The target was a plasmid recombination protein from Hymenobacter, or possibly one domain of it. Its binding site ran across a set of beta strands and onto the helices and loops around them.

Target sequence: MAYAIIKWGRIQTVVQAASATAHNYRQYEVSNADQEAPHPNIEFVNVAERDYWEVASERITEAGITPRRKDAVRCVEAFITASPEFFKCDPNGWTADYSQSNWLKDTRIFLTEKFGEKNLIAFQLHQDEKTPHIHAVIVPITPNGQLSARGLFNPATMRGYQREYAEKMKDHL

The starting minibinder, 76 residues long: DDAVQDLLERLNYADFNSQNDDDDDDDDEAAEFDPDSPELAELLRLWRSFFDNPSFDDDFFERFLELLRRIVEERQ

Binder helix 1 lay along the target strand carrying I6 to R10 and against the target helix bearing Q162 and R163. Helix 2 and the loop after it covered target K7 and F79, while helix 3 reached from target K130 across to Y3. Nobody measured binding here; every structure and outcome came from computational prediction. Each variant was built on the best design so far, which I call the parent.

The first edit was L65M, in helix 3, where the leucine rested on target S83 and P84. Scored against the target, the variant showed essentially no change in predicted affinity. Methionine kept S83 and traded P84 for Y3, apparently an even exchange between two greasy side chains. The parent stayed.

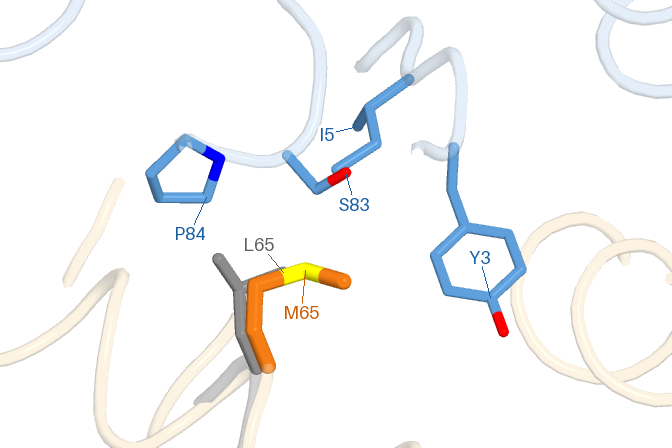
L65M beside target Y3, I5, S83 and P84, with the old side chain gray, the new one orange and target residues blue. In every panel, a dashed line is a polar contact in that particular model; the description keeps to bonds found in a majority of the models.

N12K changed a helix 1 asparagine that hydrogen-bonded to the backbone of target I6 and W8 and touched M158. Relative to the parent, it made a far poorer predicted binder and was dropped. The complex could not be modelled with confidence, so there were no new contacts to read. An amide can both donate and accept hydrogen bonds along a strand edge, whereas lysine only donates, and its length and charge probably fit badly there.

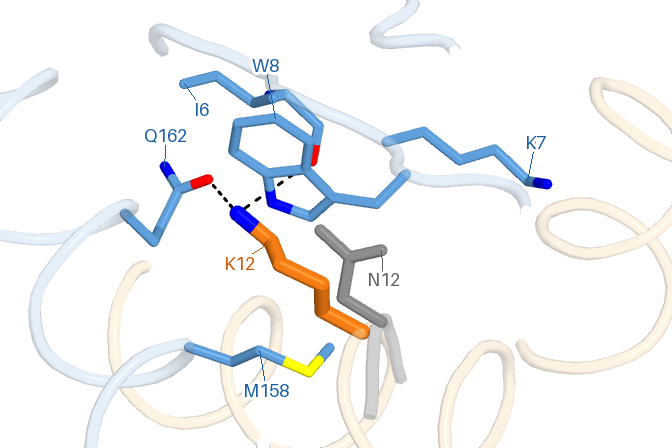
N12K with target I6, K7, W8, M158 and Q162.

The next variant combined N12L, at that same asparagine, with two loop edits, E29D and F56Y. Binder E29 had grazed target P155, while F56 lay against target F79, T131 and H133 and bonded through its backbone to N32 and E129. Applied to the parent, the set was predicted to disfavor binding and was discarded. Again no reliable placement emerged. Leucine cannot make the amide's hydrogen bonds, which made it my suspect, but the edits were not separated.

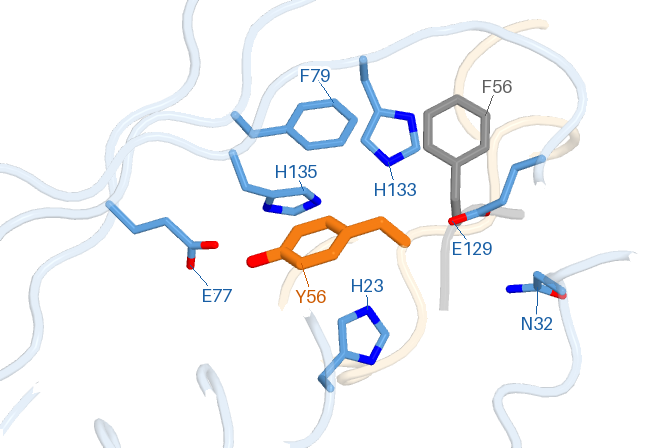
F56Y among target H23, N32, E77, F79, E129, H133 and H135.

E32A trimmed a loop glutamate that had no lasting contact with the target. With this edit, computed affinity held steady, and the parent was retained. Alanine found no partner either. Elsewhere, binder Q19 lost its hydrogen bond to target R10 and binder D24 its salt bridge to target R150, suggesting that neither bore much load.

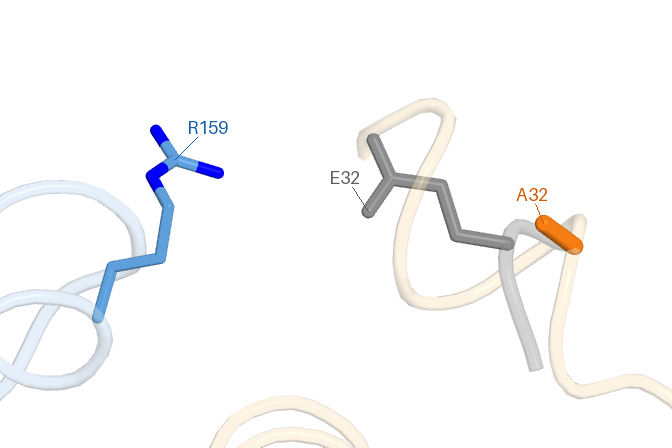
E32A with target R159.

E32S, at the same free position, came with F51I and F56W. Both phenylalanines sat in the loop after helix 2 and touched target F79, with F51 also against K7. Together the edits yielded a predicted binder equivalent to the parent and were not kept. Serine stayed clear of the target, and isoleucine held only K7. Tryptophan lay on F79, E129 and H133 and preserved the backbone bond to N32. The loop seemed to accept other hydrophobic shapes, though offsetting effects were possible.

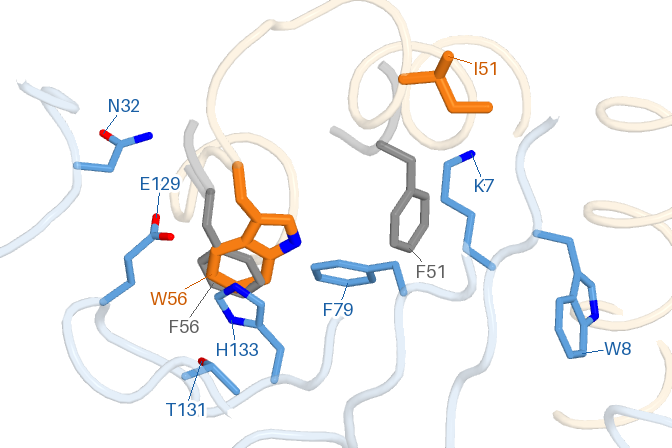
F56W and F51I with target K7, N32, F79, E129, T131 and H133.

N20E put an acid just past helix 1, where the asparagine leaned on target R10. As far as predicted binding went, it was neutral, and the parent stood. One might have expected a salt bridge, but the glutamate only brushed R10, perhaps because water satisfied its charge just as well.

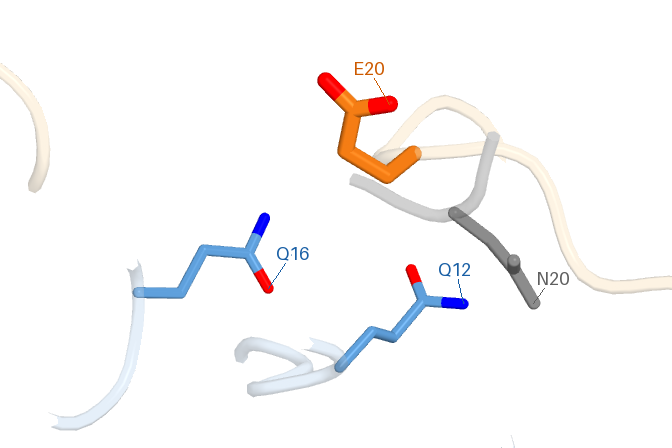
N20E near target Q12 and Q16, with the old binder laid onto the new pose.

R69V removed a helix 3 arginine that lay against target Y3 and paired with E85. The variant registered no real change in modelled affinity and was set aside. Valine kept the Y3 contact without the salt bridge. That ion pair was probably worth little, or was offset by small changes elsewhere, including a new one between binder D6 and target R163.

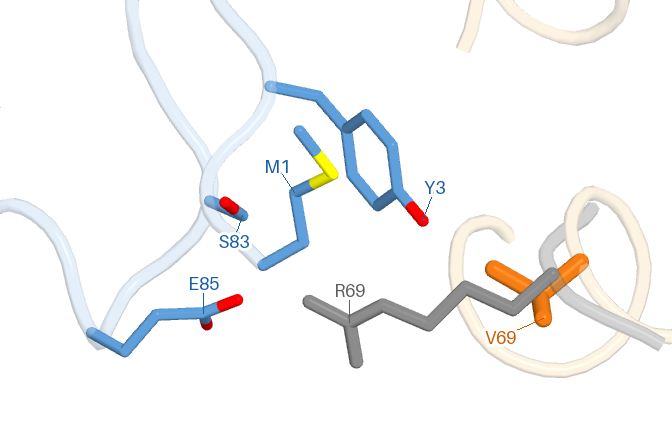
R69V with target M1, Y3, S83 and E85.

D58Q altered a helix 3 aspartate that touched target K130 and hydrogen-bonded to its backbone and to T131. Relative to the parent, this made a far better predicted binder, and it became the new parent. Glutamine still lay along K130 but now bonded to both the backbone and side chain of T131. Its longer reach and donor group likely suited this loop, and removing a negative charge near target E129 may have helped. Farther off, binder F51 gained a backbone bond to target K7 and contact with E77, and binder D2 paired with target R163.

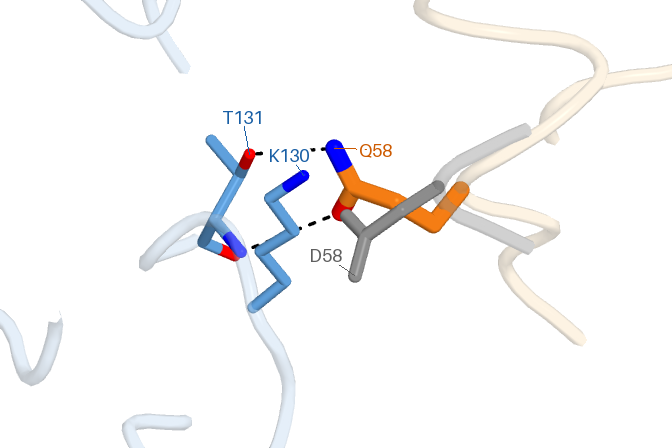
D58Q with target K130 and T131.

On that background, Q5I replaced a helix 1 glutamine that hydrogen-bonded to target Q162 and touched R163 and A166. The edit was binding-neutral in the prediction and was not adopted. Isoleucine lay against the same residues without the hydrogen bond, so nonpolar contact apparently served about as well.

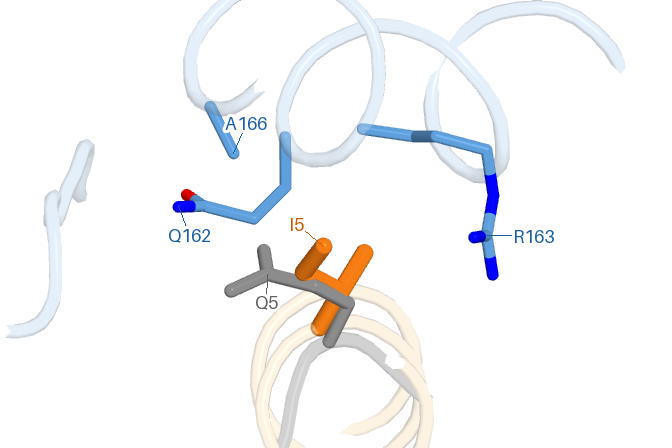
Q5I with target Q162, R163 and A166.

D25E lengthened a residue in the binder's acidic loop that had no consistent target partner. Predicted affinity stayed level, leaving the parent in place. The glutamate was equally unengaged, so the extra methylene presumably had nothing to act on.

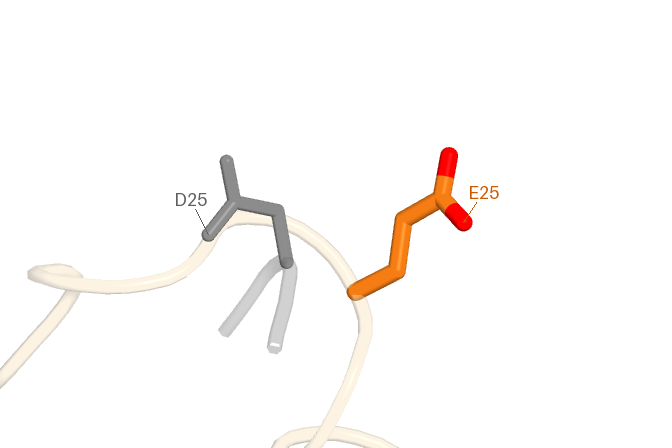
D25E, with no target residue close enough to be drawn.

V4F, L8R and R69S were made together. In helix 1, V4 touched target Y3 and L8 touched Q162, while binder R69 met Y3 and E85 from helix 3. The combination yielded a much looser predicted binder and was rejected. With no trustworthy pose, contacts could not explain why. Since R69V had been tolerated, I suspected crowding at position 4 or a buried charge at position 8, though serine might also have given up useful contact with Y3.

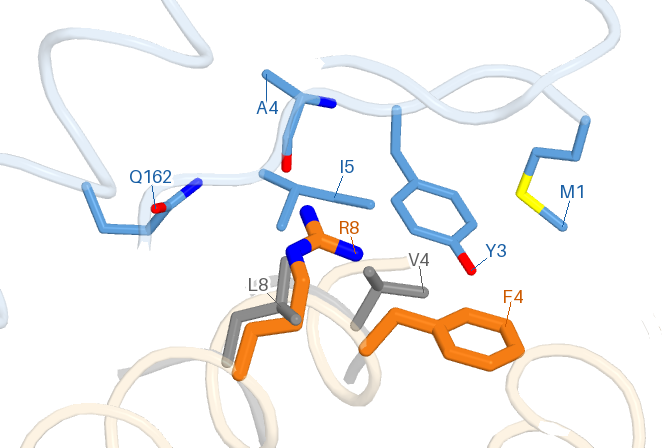
L8R and V4F with target M1, Y3, A4, I5 and Q162.

F51Y added a hydroxyl to a ring that now sat among target K7, E77, F79 and H135, with its backbone bonded to K7. For modelled binding, the edit was neutral, and the parent was unchanged. Tyrosine kept those contacts and added hydrogen bonds to E77 and H135, which may only have repaid the cost of stripping water from the polar groups.

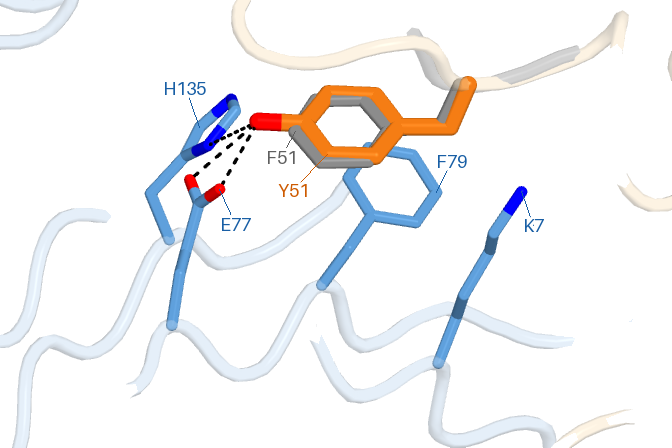
F51Y with target K7, E77, F79 and H135.

F51Y then returned alongside Q5N and F16W. Binder Q5 had bonded to target Q162, and F16, in helix 1, occupied a pocket formed by target W8, G9, R10, V76, F153 and M158. This variant showed a gain in predicted affinity, and all three edits passed into the new parent. Tryptophan kept the pocket contacts and the backbone bond to R10 while also reaching A149. Asparagine preserved the Q162 bond, tyrosine again bonded to E77 and H135, and binder D22 paired with target R150. Fuller occupation of the pocket was a plausible reason, given that F51Y alone had done little, but F16W was never isolated.

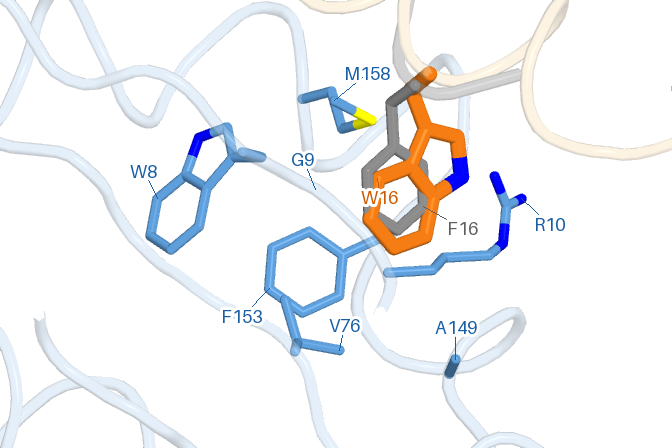
F16W with target W8, G9, R10, V76, A149, F153 and M158.

D21G removed a side chain from the acidic loop that had no stable hold on the target. The result was predicted to be an equivalent binder and was not carried forward. The glycine backbone hydrogen-bonded to target Q12, but binder D22 lost its bridge to R150, so the changes may have cancelled.

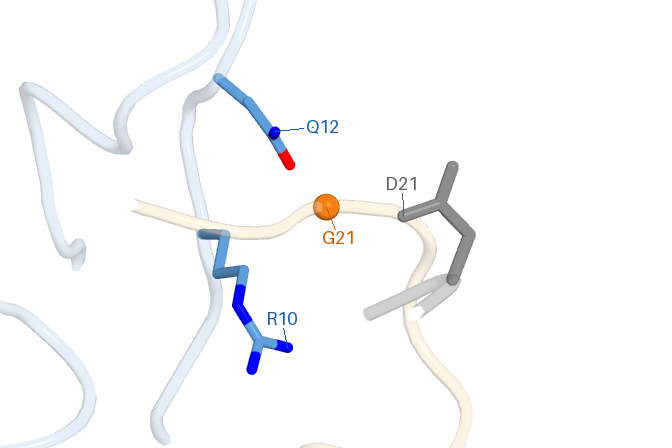
D21G near target R10 and Q12, with the old binder laid onto the new pose.

N12W, D24Q and Q58Y changed three polar contacts at once: N12 with the target's strand backbone, D24 with target R150, and Q58 with target K130 and T131. Applied to the parent, they strongly disfavored predicted binding and were discarded. Tryptophan lay against target W8, M158 and Y161 without the backbone bonds, and binder Q24 let go of the target. Tyrosine touched N32, K130 and T131 but hydrogen-bonded to E129 instead. Added bulk probably could not replace the two amides' hydrogen bonds, although the blame could not be apportioned.

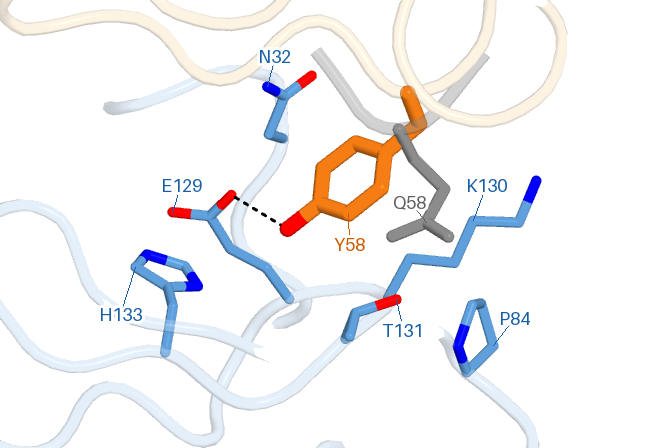
Q58Y with target N32, P84, E129, K130, T131 and H133.

A31M came with W47F and R48S. Loop residue A31 had no regular partner; in helix 2, W47 covered target I5 and K7 and bonded to K7 through its backbone, while R48 just skimmed K7. With these edits, expected affinity held steady, and the parent remained. Methionine reached target P155 and R159, phenylalanine retained only its packing against K7, and serine now supplied a backbone bond to that lysine. Gains and losses seemingly balanced.

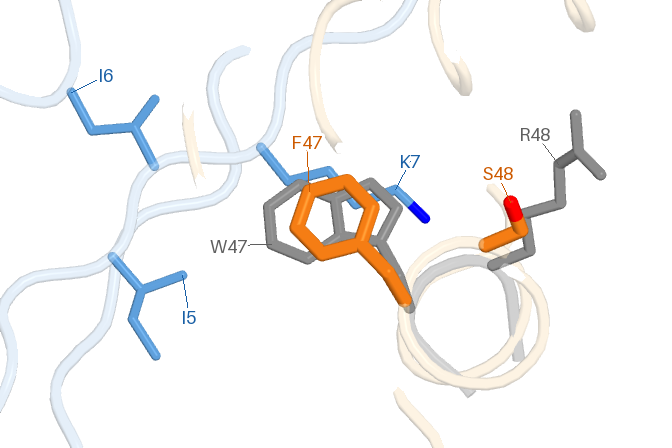
W47F and R48S with target I5, I6 and K7.

S55K changed a loop serine that made only glancing contact with target H23. It yielded a predicted binder on a par with the parent and was not kept. Lysine engaged H23 no more closely and probably faced solvent.

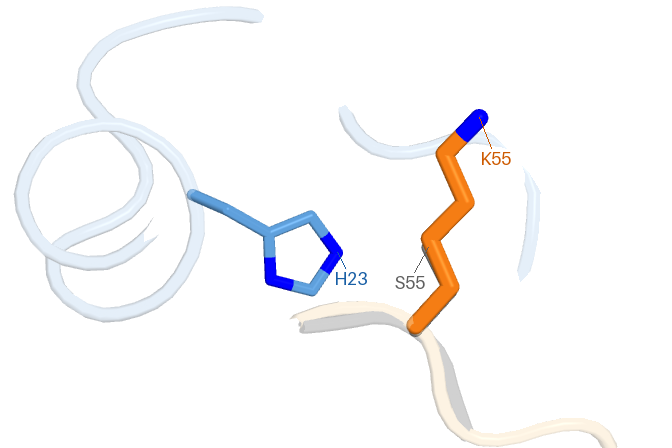
S55K with target H23.

S55K was also combined with D22L and D25E in the acidic loop, where D22 formed a salt bridge with target R150 and D25 now grazed it. As far as computed binding went, the set was neutral, so the parent stood. Leucine gave up the bridge and only brushed the target's R69 and D71, while the other two positions stayed peripheral. Once more, pairing with R150 looked dispensable.

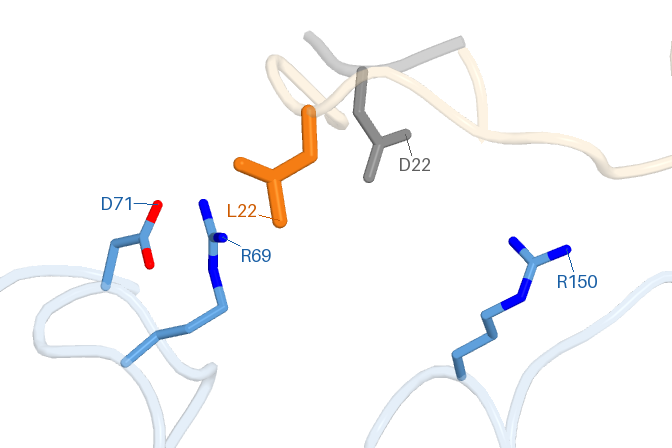
D22L with target R69, D71 and R150.

The best design overall therefore carried Q5N, F16W, F51Y and D58Q. It was predicted to bind far better than the start, with a confidently modelled interface.

Its sequence: DDAVNDLLERLNYADWNSQNDDDDDDDDEAAEFDPDSPELAELLRLWRSFYDNPSFDQDFFERFLELLRRIVEERQ

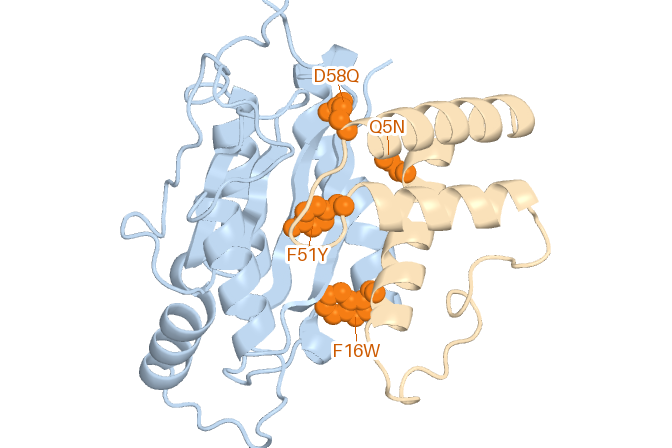
The whole final complex, with the target pale blue, the binder pale orange and the side chains that differ from the start as orange spheres.

Taken together, the predictions favored a binder that offered neutral amides to the target's exposed backbone: asparagine at position 12 for target I6 and W8, and glutamine at 58 for target T131. These were the only positions where a single edit had a large effect. Aromatic rings supplied much of the packing, with tryptophan at 16 in the pocket by target W8 and F153, phenylalanine or tyrosine at 51, and rings at 47 and 56 over target K7 and F79, respectively. Position 5 accepted either an amide or isoleucine against target Q162.

The predictions argued against replacing binder N12 with a charged or hydrophobic residue and, less certainly, against bulk at 4 and 58 or charge at 8. They gave little reward for adjusting the acidic loop, position 55 or the far end of helix 3. What they favored was well-matched hydrogen bonding to the target's backbone, supported by aromatic packing, with peripheral salt bridges counting for much less.